Substitutions in a minibinder against endolysin

Target, endolysin: MQKRNKLAGGLLALAMGIAAGYEGYRTIAYPDVGNVWTICYGETAGVKRGDTATKQQCDSMLVRSLLKHNDPLTALPQMPPNVHLAVLDWTYNVGTGNARGSTLWKHLQQGEWDKACGQFTRWRFAAGKDCAKDKSCRGVYLRRVDEAALCRGEITPEQLITKLGSSLGDPDGATAQ

Starting binder: MPEPFSASEFRELLRLVSEITFRRYAGEPISAIRPKIERAREIYRRLAAAGYEDAFARTLKEFLDNELDQ

Folding the sequences together gives this model.
Amino acid sequence: MQKRNKLAGGLLALAMGIAAGYEGYRTIAYPDVGNVWTICYGETAGVKRGDTATKQQCDSMLVRSLLKHNDPLTALPQMPPNVHLAVLDWTYNVGTGNARGSTLWKHLQQGEWDKACGQFTRWRFAAGKDCAKDKSCRGVYLRRVDEAALCRGEITPEQLITKLGSSLGDPDGATAQ
Amino acid sequence: MPEPFSASEFRELLRLVSEITFRRYAGEPISAIRPKIERAREIYRRLAAAGYEDAFARTLKEFLDNELDQ
């Protein structure tokens, strides 16, 4: 049985570092900017006021969530590692439904990596705002720029993780507030 | 009160993991990247000895042990 775009080993570890860098880390549930209860590395499913989690629980939740978001990628042509990591981070952020319906996804289905890499920055809108122009959500746009650069091989995964200051390397997220 | 875990050592481990992963994808044999695998394993062992044993640690252990398969 051939399974394309498996997420395991070193690739899974790198994906965790990238996602943790963008999503931040909190062991106590908090309301995000959209008033959605959020915990750990941006997890919202089933999260309620007062929920807490250990570092181990947060890391396990991240692993499971990344594997879940990778599931539809396993049906695509085999991607180079840099493309795979970029696509996974984007899918993690925008959701598998939105990802699968995109022009970016159509390029992935055809193995057109360069064209797919050019699509990330189109995904820059939040709550009707263009995040390339609106400072309140500029992080959305900057994430797309980073994903495009990773996809094109213009930065390496560890360069991106270092830029983001991933909390996975700190005991109990010591760099988090 | 978990033992302090050096952020710089963790980032070095991720750098090595990235290099190993990409070179293996490109078809390089283990013998060509063995020094980096050995260095990554050394760092991992120090982290493990300091109590690093969550789901992420298990992911790295599986990867590093498989890459050093005799």
């Amino acid at each position: 049985m051939q399974k394309r775009n498996k997420l395991a080993g070193g690739l899974l570890a790198l994906a965790m570092g990238i996602a943790a860098g963008y999503e931040g880390y909190r062991t106590i549930a908090y309301p995000d900017v959209g008033n959605v209860w959020t915990i750990c590395y941006g997890e919202t499913a089933g999260v309620k006021r007062g929920d807490t989690a250990t570092k181990q629980q947060c890391d396990s939740m991240l692993v499971r969530s990344l594997l879940k978001h990778n599931d539809p990628l396993t049906a695509l042509p085999q991607m180079p590692p840099n493309v795979h990591l970029a696509v996974l981070d984007w899918t993690y952020n925008v959701g598998t439904g939105n990802a699968r319906g995109s022009t970016l996804w159509k390029h992935l289905q055809q193995g057109e990596w360069d064209k797919a890499c050019g699509q990330f920055t189109r995904w820059r809108f939040a709550a009707g705002k263009d995040c390339a122009k609106d400072k309140s959500c500029r992080g959305v746009y900057l994430r797309r720029v980073d994903e495009a650069a990773l996809c094109r091989g213009e930065i390496t995964p560890e360069q991106l993780i270092t830029k983001l200051g991933s909390s996975l390397g700190d005991p109990d997220g010591a760099t988090a507030q | 009160m978990p033992e302090p875990f050096s952020a710089s050592e963790f980032r070095e481990l991720l750098r090595l993991v990235s290099e190993i992963t990409f070179r293996r994808y490109a078809g390089e044999p283990i013998s060509a990247i063995r020094p980096k695998i050995e260095r990554a394993r050394e760092i991992y062992r120090r982290l493990a000895a300091a109590g690093y044993e969550d789901a992420f640690a298990r992911t790295l252990k599986e990867f590093l042990d498989n890459e050093l398969d005799q």

Every structure and every effect on binding described here comes from a computer prediction, not from a measurement.

1. Is Arg11 to His with Phe22 to Leu predicted to be enhancing, neutral or detrimental for affinity? Result: Detrimental, compared with the starting binder, which remains the template (the best design so far). In the binder's helix 1, Arg11 rests on target Thr162, whereas His only grazes Thr162 and Glu158. Phe22 covers target Pro81, Asn82 and Pro157, but the smaller Leu reaches only Pro81. Either loss of contact could be responsible.

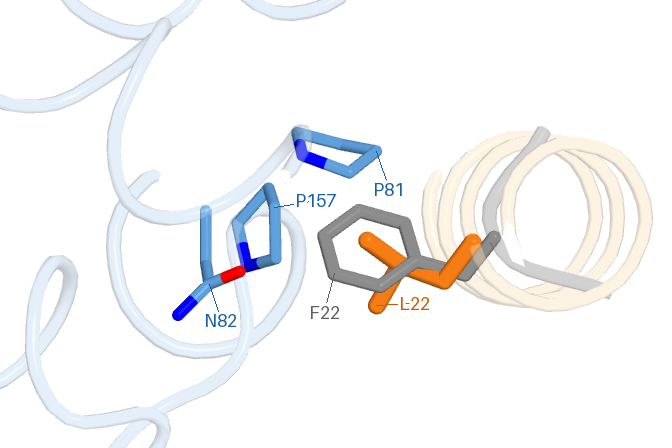
Phe22 to Leu beside target Pro81, Asn82 and Pro157, with the old side chain gray, the new one orange and target residues blue. Each close-up shows one of several predicted models, with close polar atoms joined by dashes; the text follows the consensus of the predictions, so the two can differ.

2. Does the Ala55 to Pro design gain or lose predicted affinity? Result: Neither, and the template stays. This helix 3 position trades contact with target Ser60 for Asp59. Proline is probably tolerated because it sits at the start of the helix, where its missing backbone NH matters little.

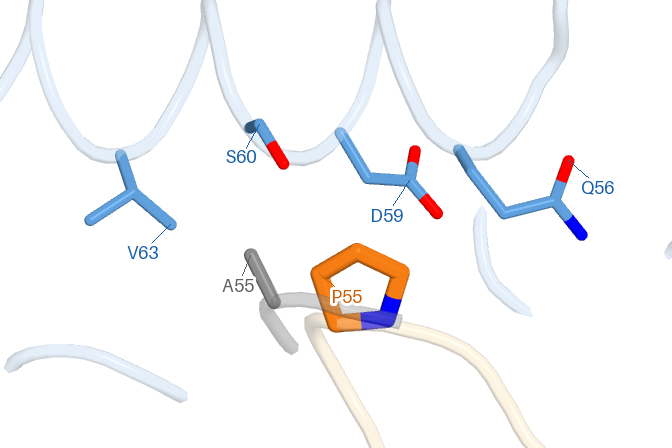
Ala55 to Pro, with target Gln56, Asp59, Ser60 and Val63.

3. What affinity change is expected for Pro2 to Arg with Phe56 to Tyr? Result: An increase, and both substitutions enter the template. Loop position 2 has no lasting target contact either way. In helix 3, Tyr56 keeps the aromatic packing on target Ala13, Met16 and Leu168 and extends to Gly169. Elsewhere, binder Leu14 picks up target Glu158, while binder Phe10 leaves Leu168. Tyrosine's longer reach may help, though it is not tested alone.

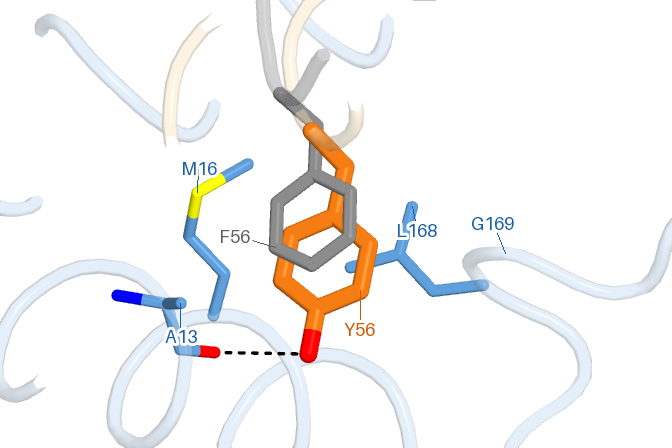
Phe56 to Tyr, with target Ala13, Met16, Leu168 and Gly169.

4. How should the predicted effect of Arg11 to Ala with Phe63 to Val be classified? Result: Strongly detrimental. Ala11 loses target Thr162. In helix 3, Val63 still meets target Gly9 and Gly10, but glycines leave backbone exposed, and a broad ring probably covers it better. Binder Ser18 gains a hydrogen bond to target Glu158, while binder Leu14 loses contact with that glutamate.

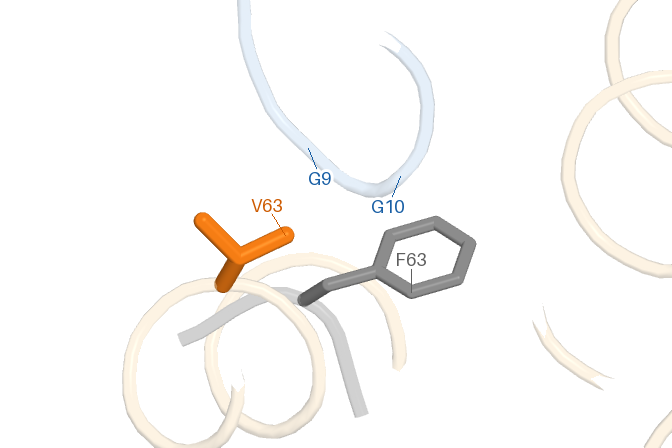
Phe63 to Val, with target Gly9 and Gly10.

5. Is the design with Arg11 to Ile and Ser18 to Leu predicted to gain or lose affinity? Result: It loses a great deal. In the template, these helix 1 residues touch target Thr162 and Leu14, respectively. The new design cannot be placed reliably on the target, so its contacts are unknown. Leucine may crowd a space suited to serine, or the arginine may be missed.

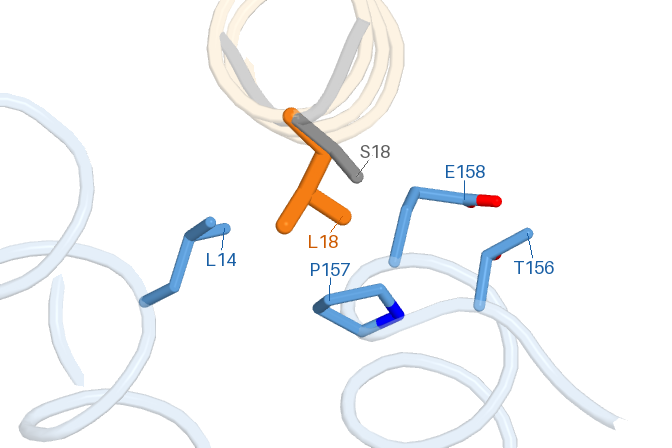
Ser18 to Leu, laid onto the earlier design's pose, with target Leu14, Thr156, Pro157 and Glu158.

6. What is the expected affinity change for Ser18 to Pro with Tyr52 to Trp? Result: A decrease. Pro18 keeps target Leu14 and adds Pro157, while Trp52, in the loop before helix 3, lies against target Gly169 as Tyr does. These contacts do not explain the drop, but a proline in the middle of helix 1 could strain it.

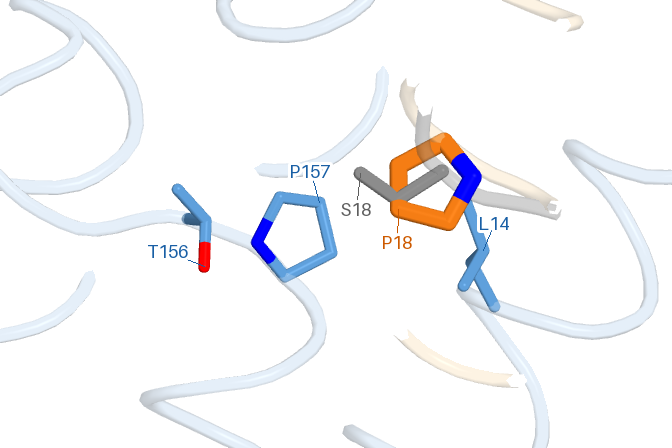
Ser18 to Pro, with target Leu14, Thr156 and Pro157.

7. Would Arg15 to Leu with Val17 to Met enhance predicted affinity, leave it alone or harm it? Result: Harm it severely. In the template's helix 1, Arg15 forms a salt bridge with target Glu158, and Val17 fits against target Gly10 and Leu14. Leucine cannot pair with a charge, and methionine may be too long. With no dependable bound arrangement for this design, both explanations are tentative.

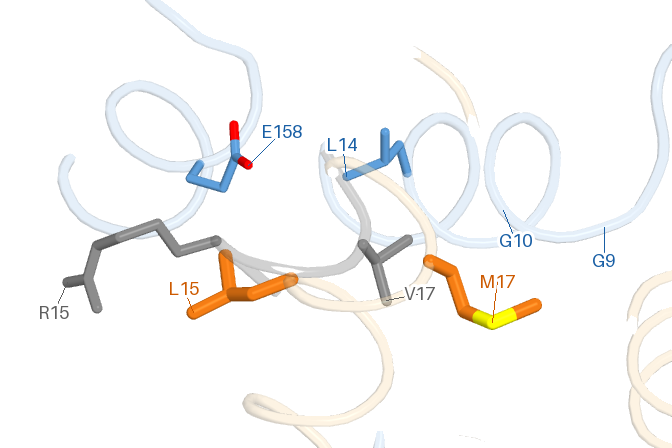
Val17 to Met and Arg15 to Leu, with target Gly9, Gly10, Leu14 and Glu158.

8. Is affinity predicted to be gained or lost with Leu14 to Ile and Tyr52 to His? Result: Gained, and both are carried forward. In helix 1, Ile14 keeps target Glu158 but gives up Ile161. The loop residue at 52 shifts from target Gly169 to Asp170 and Pro171. A small polar ring may suit that stretch of target loop, although the two effects cannot be separated.

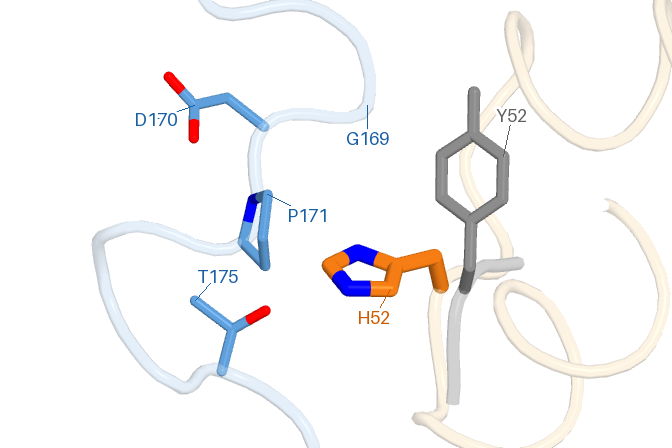
Tyr52 to His, with target Gly169, Asp170, Pro171 and Thr175.

9. How is affinity expected to change with Asp65 to Phe? Result: It increases, and this design becomes the template. Neither side chain at this helix 3 position makes sustained contact with the target, so the contacts offer no explanation. Phenylalanine favors helices more than aspartate does and might steady the binder.

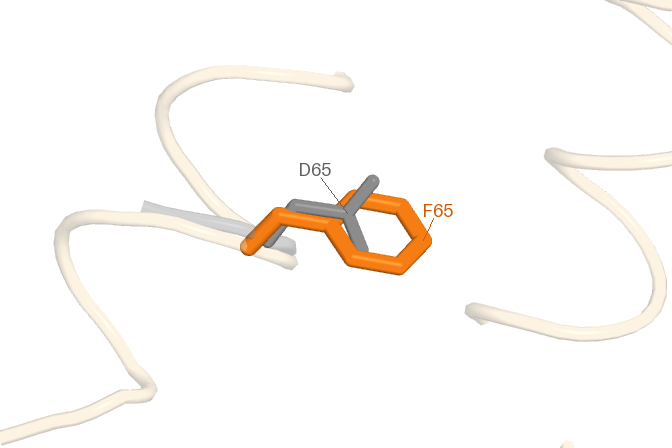
Asp65 to Phe, with no target residue near enough to draw.

10. Is the predicted effect of Thr59 to Ile with Phe63 to His enhancing, neutral or detrimental? Result: Strongly detrimental. In helix 3, Ile59 retains target Leu12, Ala13 and Met16 and adds Val63. Binder Phe63 lies on target Gly9 and Gly10, but His merely brushes Gly9 and Leu12. Binder Asp54 also loses its salt bridge to target Lys55, while some contacts form elsewhere. Poorer coverage of the glycines is a plausible cause.

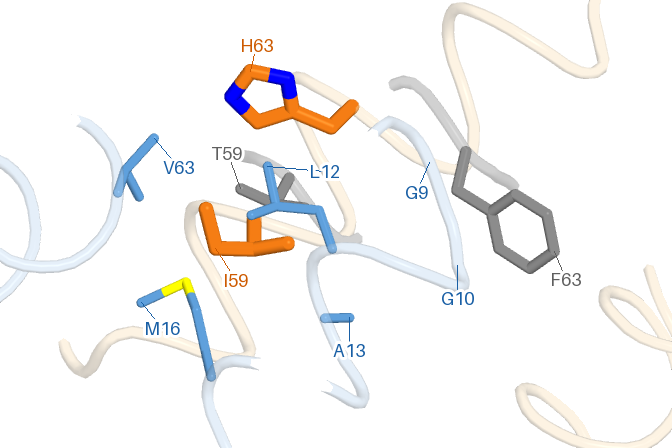
Thr59 to Ile and Phe63 to His, with target Gly9, Gly10, Leu12, Ala13, Met16 and Val63.

11. Does the Thr21 to His design gain or lose computed affinity? Result: It loses heavily. In helix 1, Thr21 nestles against target Leu11 and Leu14. His keeps Leu11 but exchanges Leu14 for Pro81. The bulkier polar ring probably fits this nonpolar patch poorly, and new contacts elsewhere, including a hydrogen bond from binder Tyr56 to target Ala13, do not compensate.

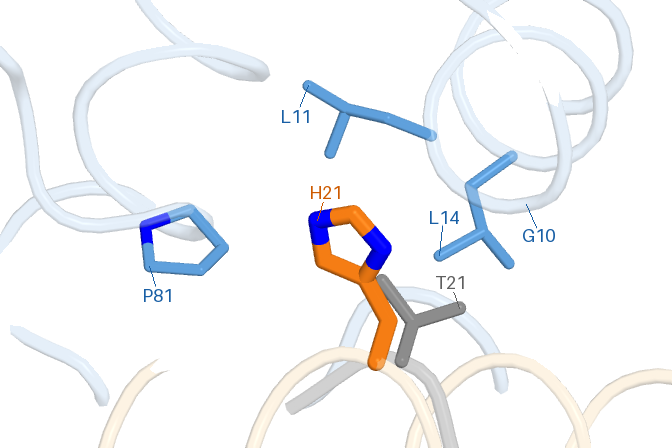
Thr21 to His, with target Gly10, Leu11, Leu14 and Pro81.

12. What affinity change is expected for Ala55 to Val with Thr59 to Val? Result: An increase, and both helix 3 substitutions join the template. Val55 adds target Gln56 to the existing contact with Asp59. Val59 keeps threonine's shape and its partners, target Leu12, Ala13 and Met16, but swaps a hydroxyl for a methyl, which should suit those nonpolar residues. Binder Tyr56 gains a hydrogen bond to the Ala13 backbone, and binder Asp54 stops pressing on the like-charged target Asp59. Any of these could contribute.

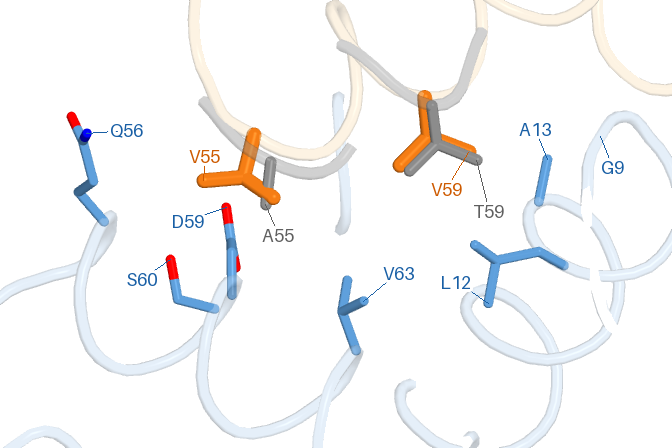
Thr59 to Val and Ala55 to Val, with target Gly9, Leu12, Ala13, Gln56, Asp59, Ser60 and Val63.

13. How should the predicted effect of Tyr25 to His with Glu53 to Asp be classified? Result: Neutral, so neither is kept. In helix 1, His25 retains target Pro81, adds Gln78 and Pro80, and hydrogen bonds to the Met79 backbone. Loop position 53 stays off the interface. The new polar contacts may only repay the cost of displacing water.

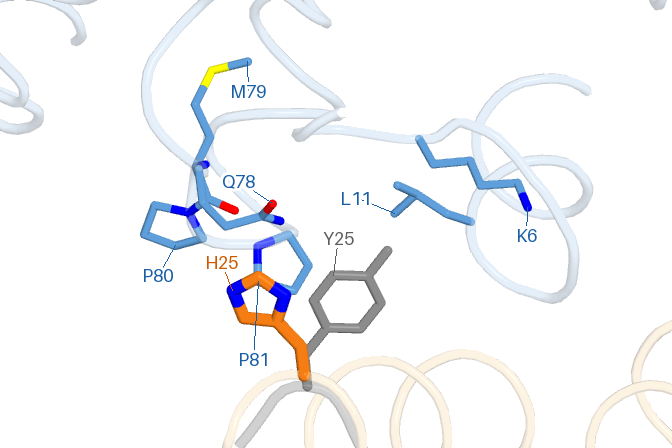
Tyr25 to His, with target Lys6, Leu11, Gln78, Met79, Pro80 and Pro81.

14. Is the design with Ile43 to Leu and Tyr44 to Thr predicted to gain or lose affinity? Result: Neither, and the template stands. Both positions lie in helix 2 and have no persistent target contact before or after. Binder Phe10 and Leu47 come to touch target Leu168 and Gly169, respectively, with no evident benefit.

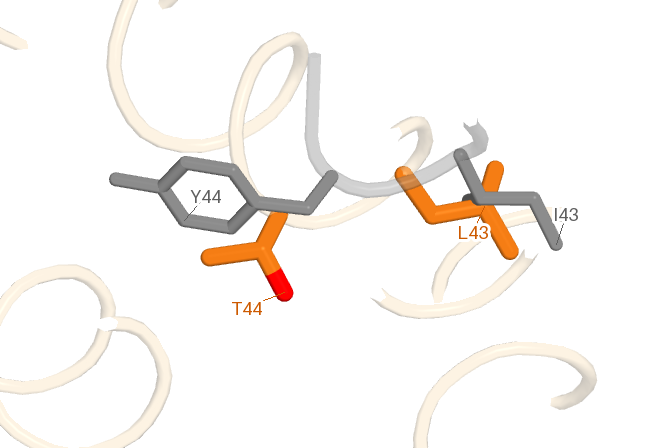
Ile43 to Leu and Tyr44 to Thr, with no target residue within drawing range.

15. What is the expected affinity change for Tyr44 to Thr with Leu47 to Tyr? Result: None to speak of, so the template is retained. Thr44 again stays clear of the target. Unlike Leu47, the longer tyrosine reaches from helix 2 to target Gly169 and hydrogen bonds to the Leu168 backbone. That target loop may be too flexible to reward the extra contact.

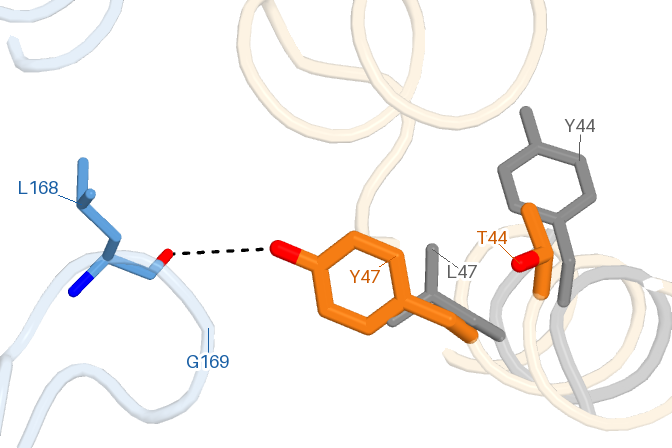
Leu47 to Tyr and Tyr44 to Thr, with target Leu168 and Gly169.

16. Is Ile14 to Met with Val17 to Met predicted to be enhancing, neutral or detrimental? Result: Detrimental. In helix 1, Met14 keeps target Glu158 and reaches Ile161, while Met17 keeps target Gly10 but loses target Leu14. Both designs carrying Met17 fare worse, suggesting that compact valine fits better, though each includes another substitution.

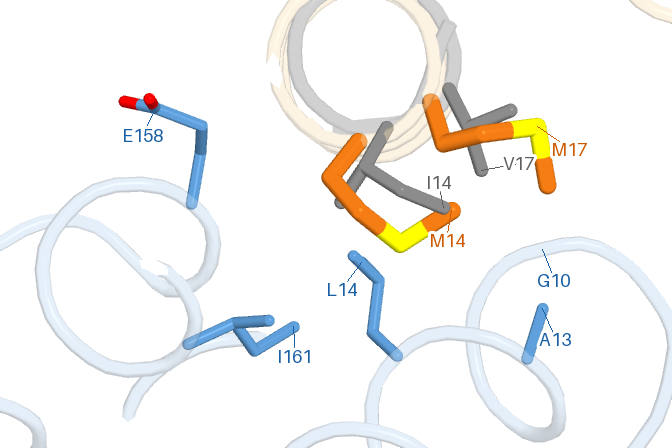
Ile14 to Met and Val17 to Met, with target Gly10, Ala13, Leu14, Glu158 and Ile161.

17. Does predicted affinity rise or fall with Tyr25 to His and Tyr56 to Glu? Result: It falls sharply. His25 again adds target Gln78 and Pro80. Glu56 keeps target Leu168 and hydrogen bonds to the Gly169 backbone, but loses the packing on Ala13 and Met16 and the hydrogen bond to Ala13. Since His25 is tolerated in design 13, the likelier cause is a charge replacing the ring on this nonpolar surface.

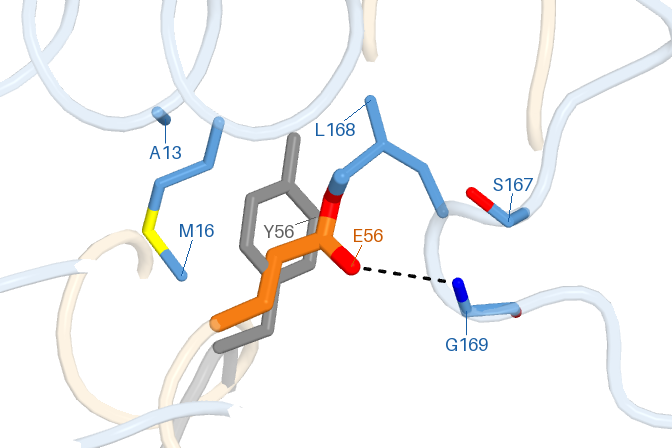
Tyr56 to Glu, with target Ala13, Met16, Ser167, Leu168 and Gly169.

18. What affinity change is expected for Phe63 to Thr? Result: A large decrease. Thr63 still touches target Gly9 and Gly10 and even hydrogen bonds to the Gly10 backbone. This lone substitution, consistent with the Val and His designs, suggests that the site needs a broad nonpolar surface, which a hydrogen bond cannot replace.

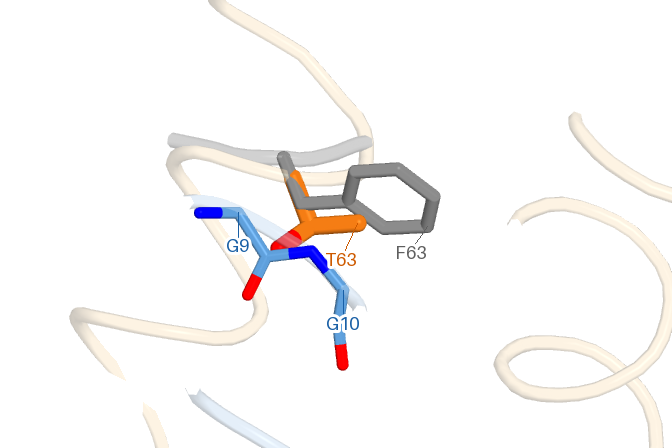
Phe63 to Thr, with target Gly9 and Gly10.

The best overall is design 12, which has a confidently modelled interface and is predicted to bind far better than the starting binder. It carries Pro2 to Arg, Leu14 to Ile, Tyr52 to His, Ala55 to Val, Phe56 to Tyr, Thr59 to Val and Asp65 to Phe.

Final binder: MREPFSASEFRELIRLVSEITFRRYAGEPISAIRPKIERAREIYRRLAAAGHEDVYARVLKEFLFNELDQ

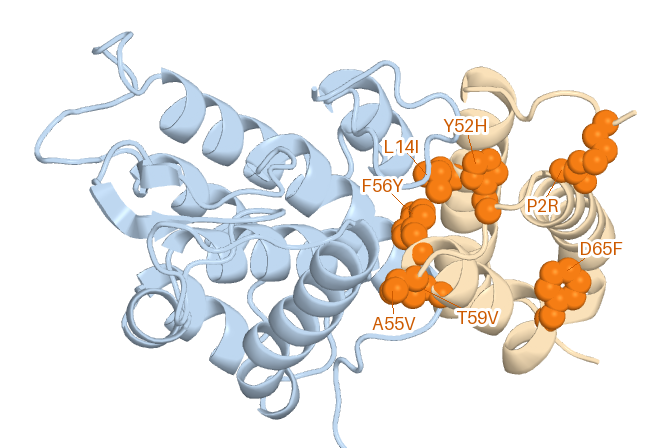
The final complex, with the target pale blue, the binder pale orange and side chains that differ from the start as orange spheres.

What does this target want from a binder? The predictions favor close nonpolar packing on the target helix running from Gly10 to Met16. From the binder's helix 3, that means Phe63 over Gly9 and Gly10, Tyr56 on Ala13, Met16 and Leu168, and a compact residue such as Val59 on Leu12, Ala13 and Met16. From helix 1, it means small side chains, Val17, Ser18 and Thr21, around target Leu14.

Around this core, with evidence only from paired substitutions, the predictions favor Phe22 on target Pro81, Asn82 and Pro157, Arg11 on Thr162, Ile14 and Arg15 by Glu158, His52 on Pro171, and Val55 on Gln56 and Asp59. Binder Asp54 pairs with target Lys55 but is never varied.

The predictions argue against smaller or polar residues at binder position 63, histidine at 21 and, less directly, a negative charge at 56, bulk at 17 or 18, and proline in mid-helix. Extra hydrogen bonds at the edge, from positions 25 or 47, bring no evident predicted gain.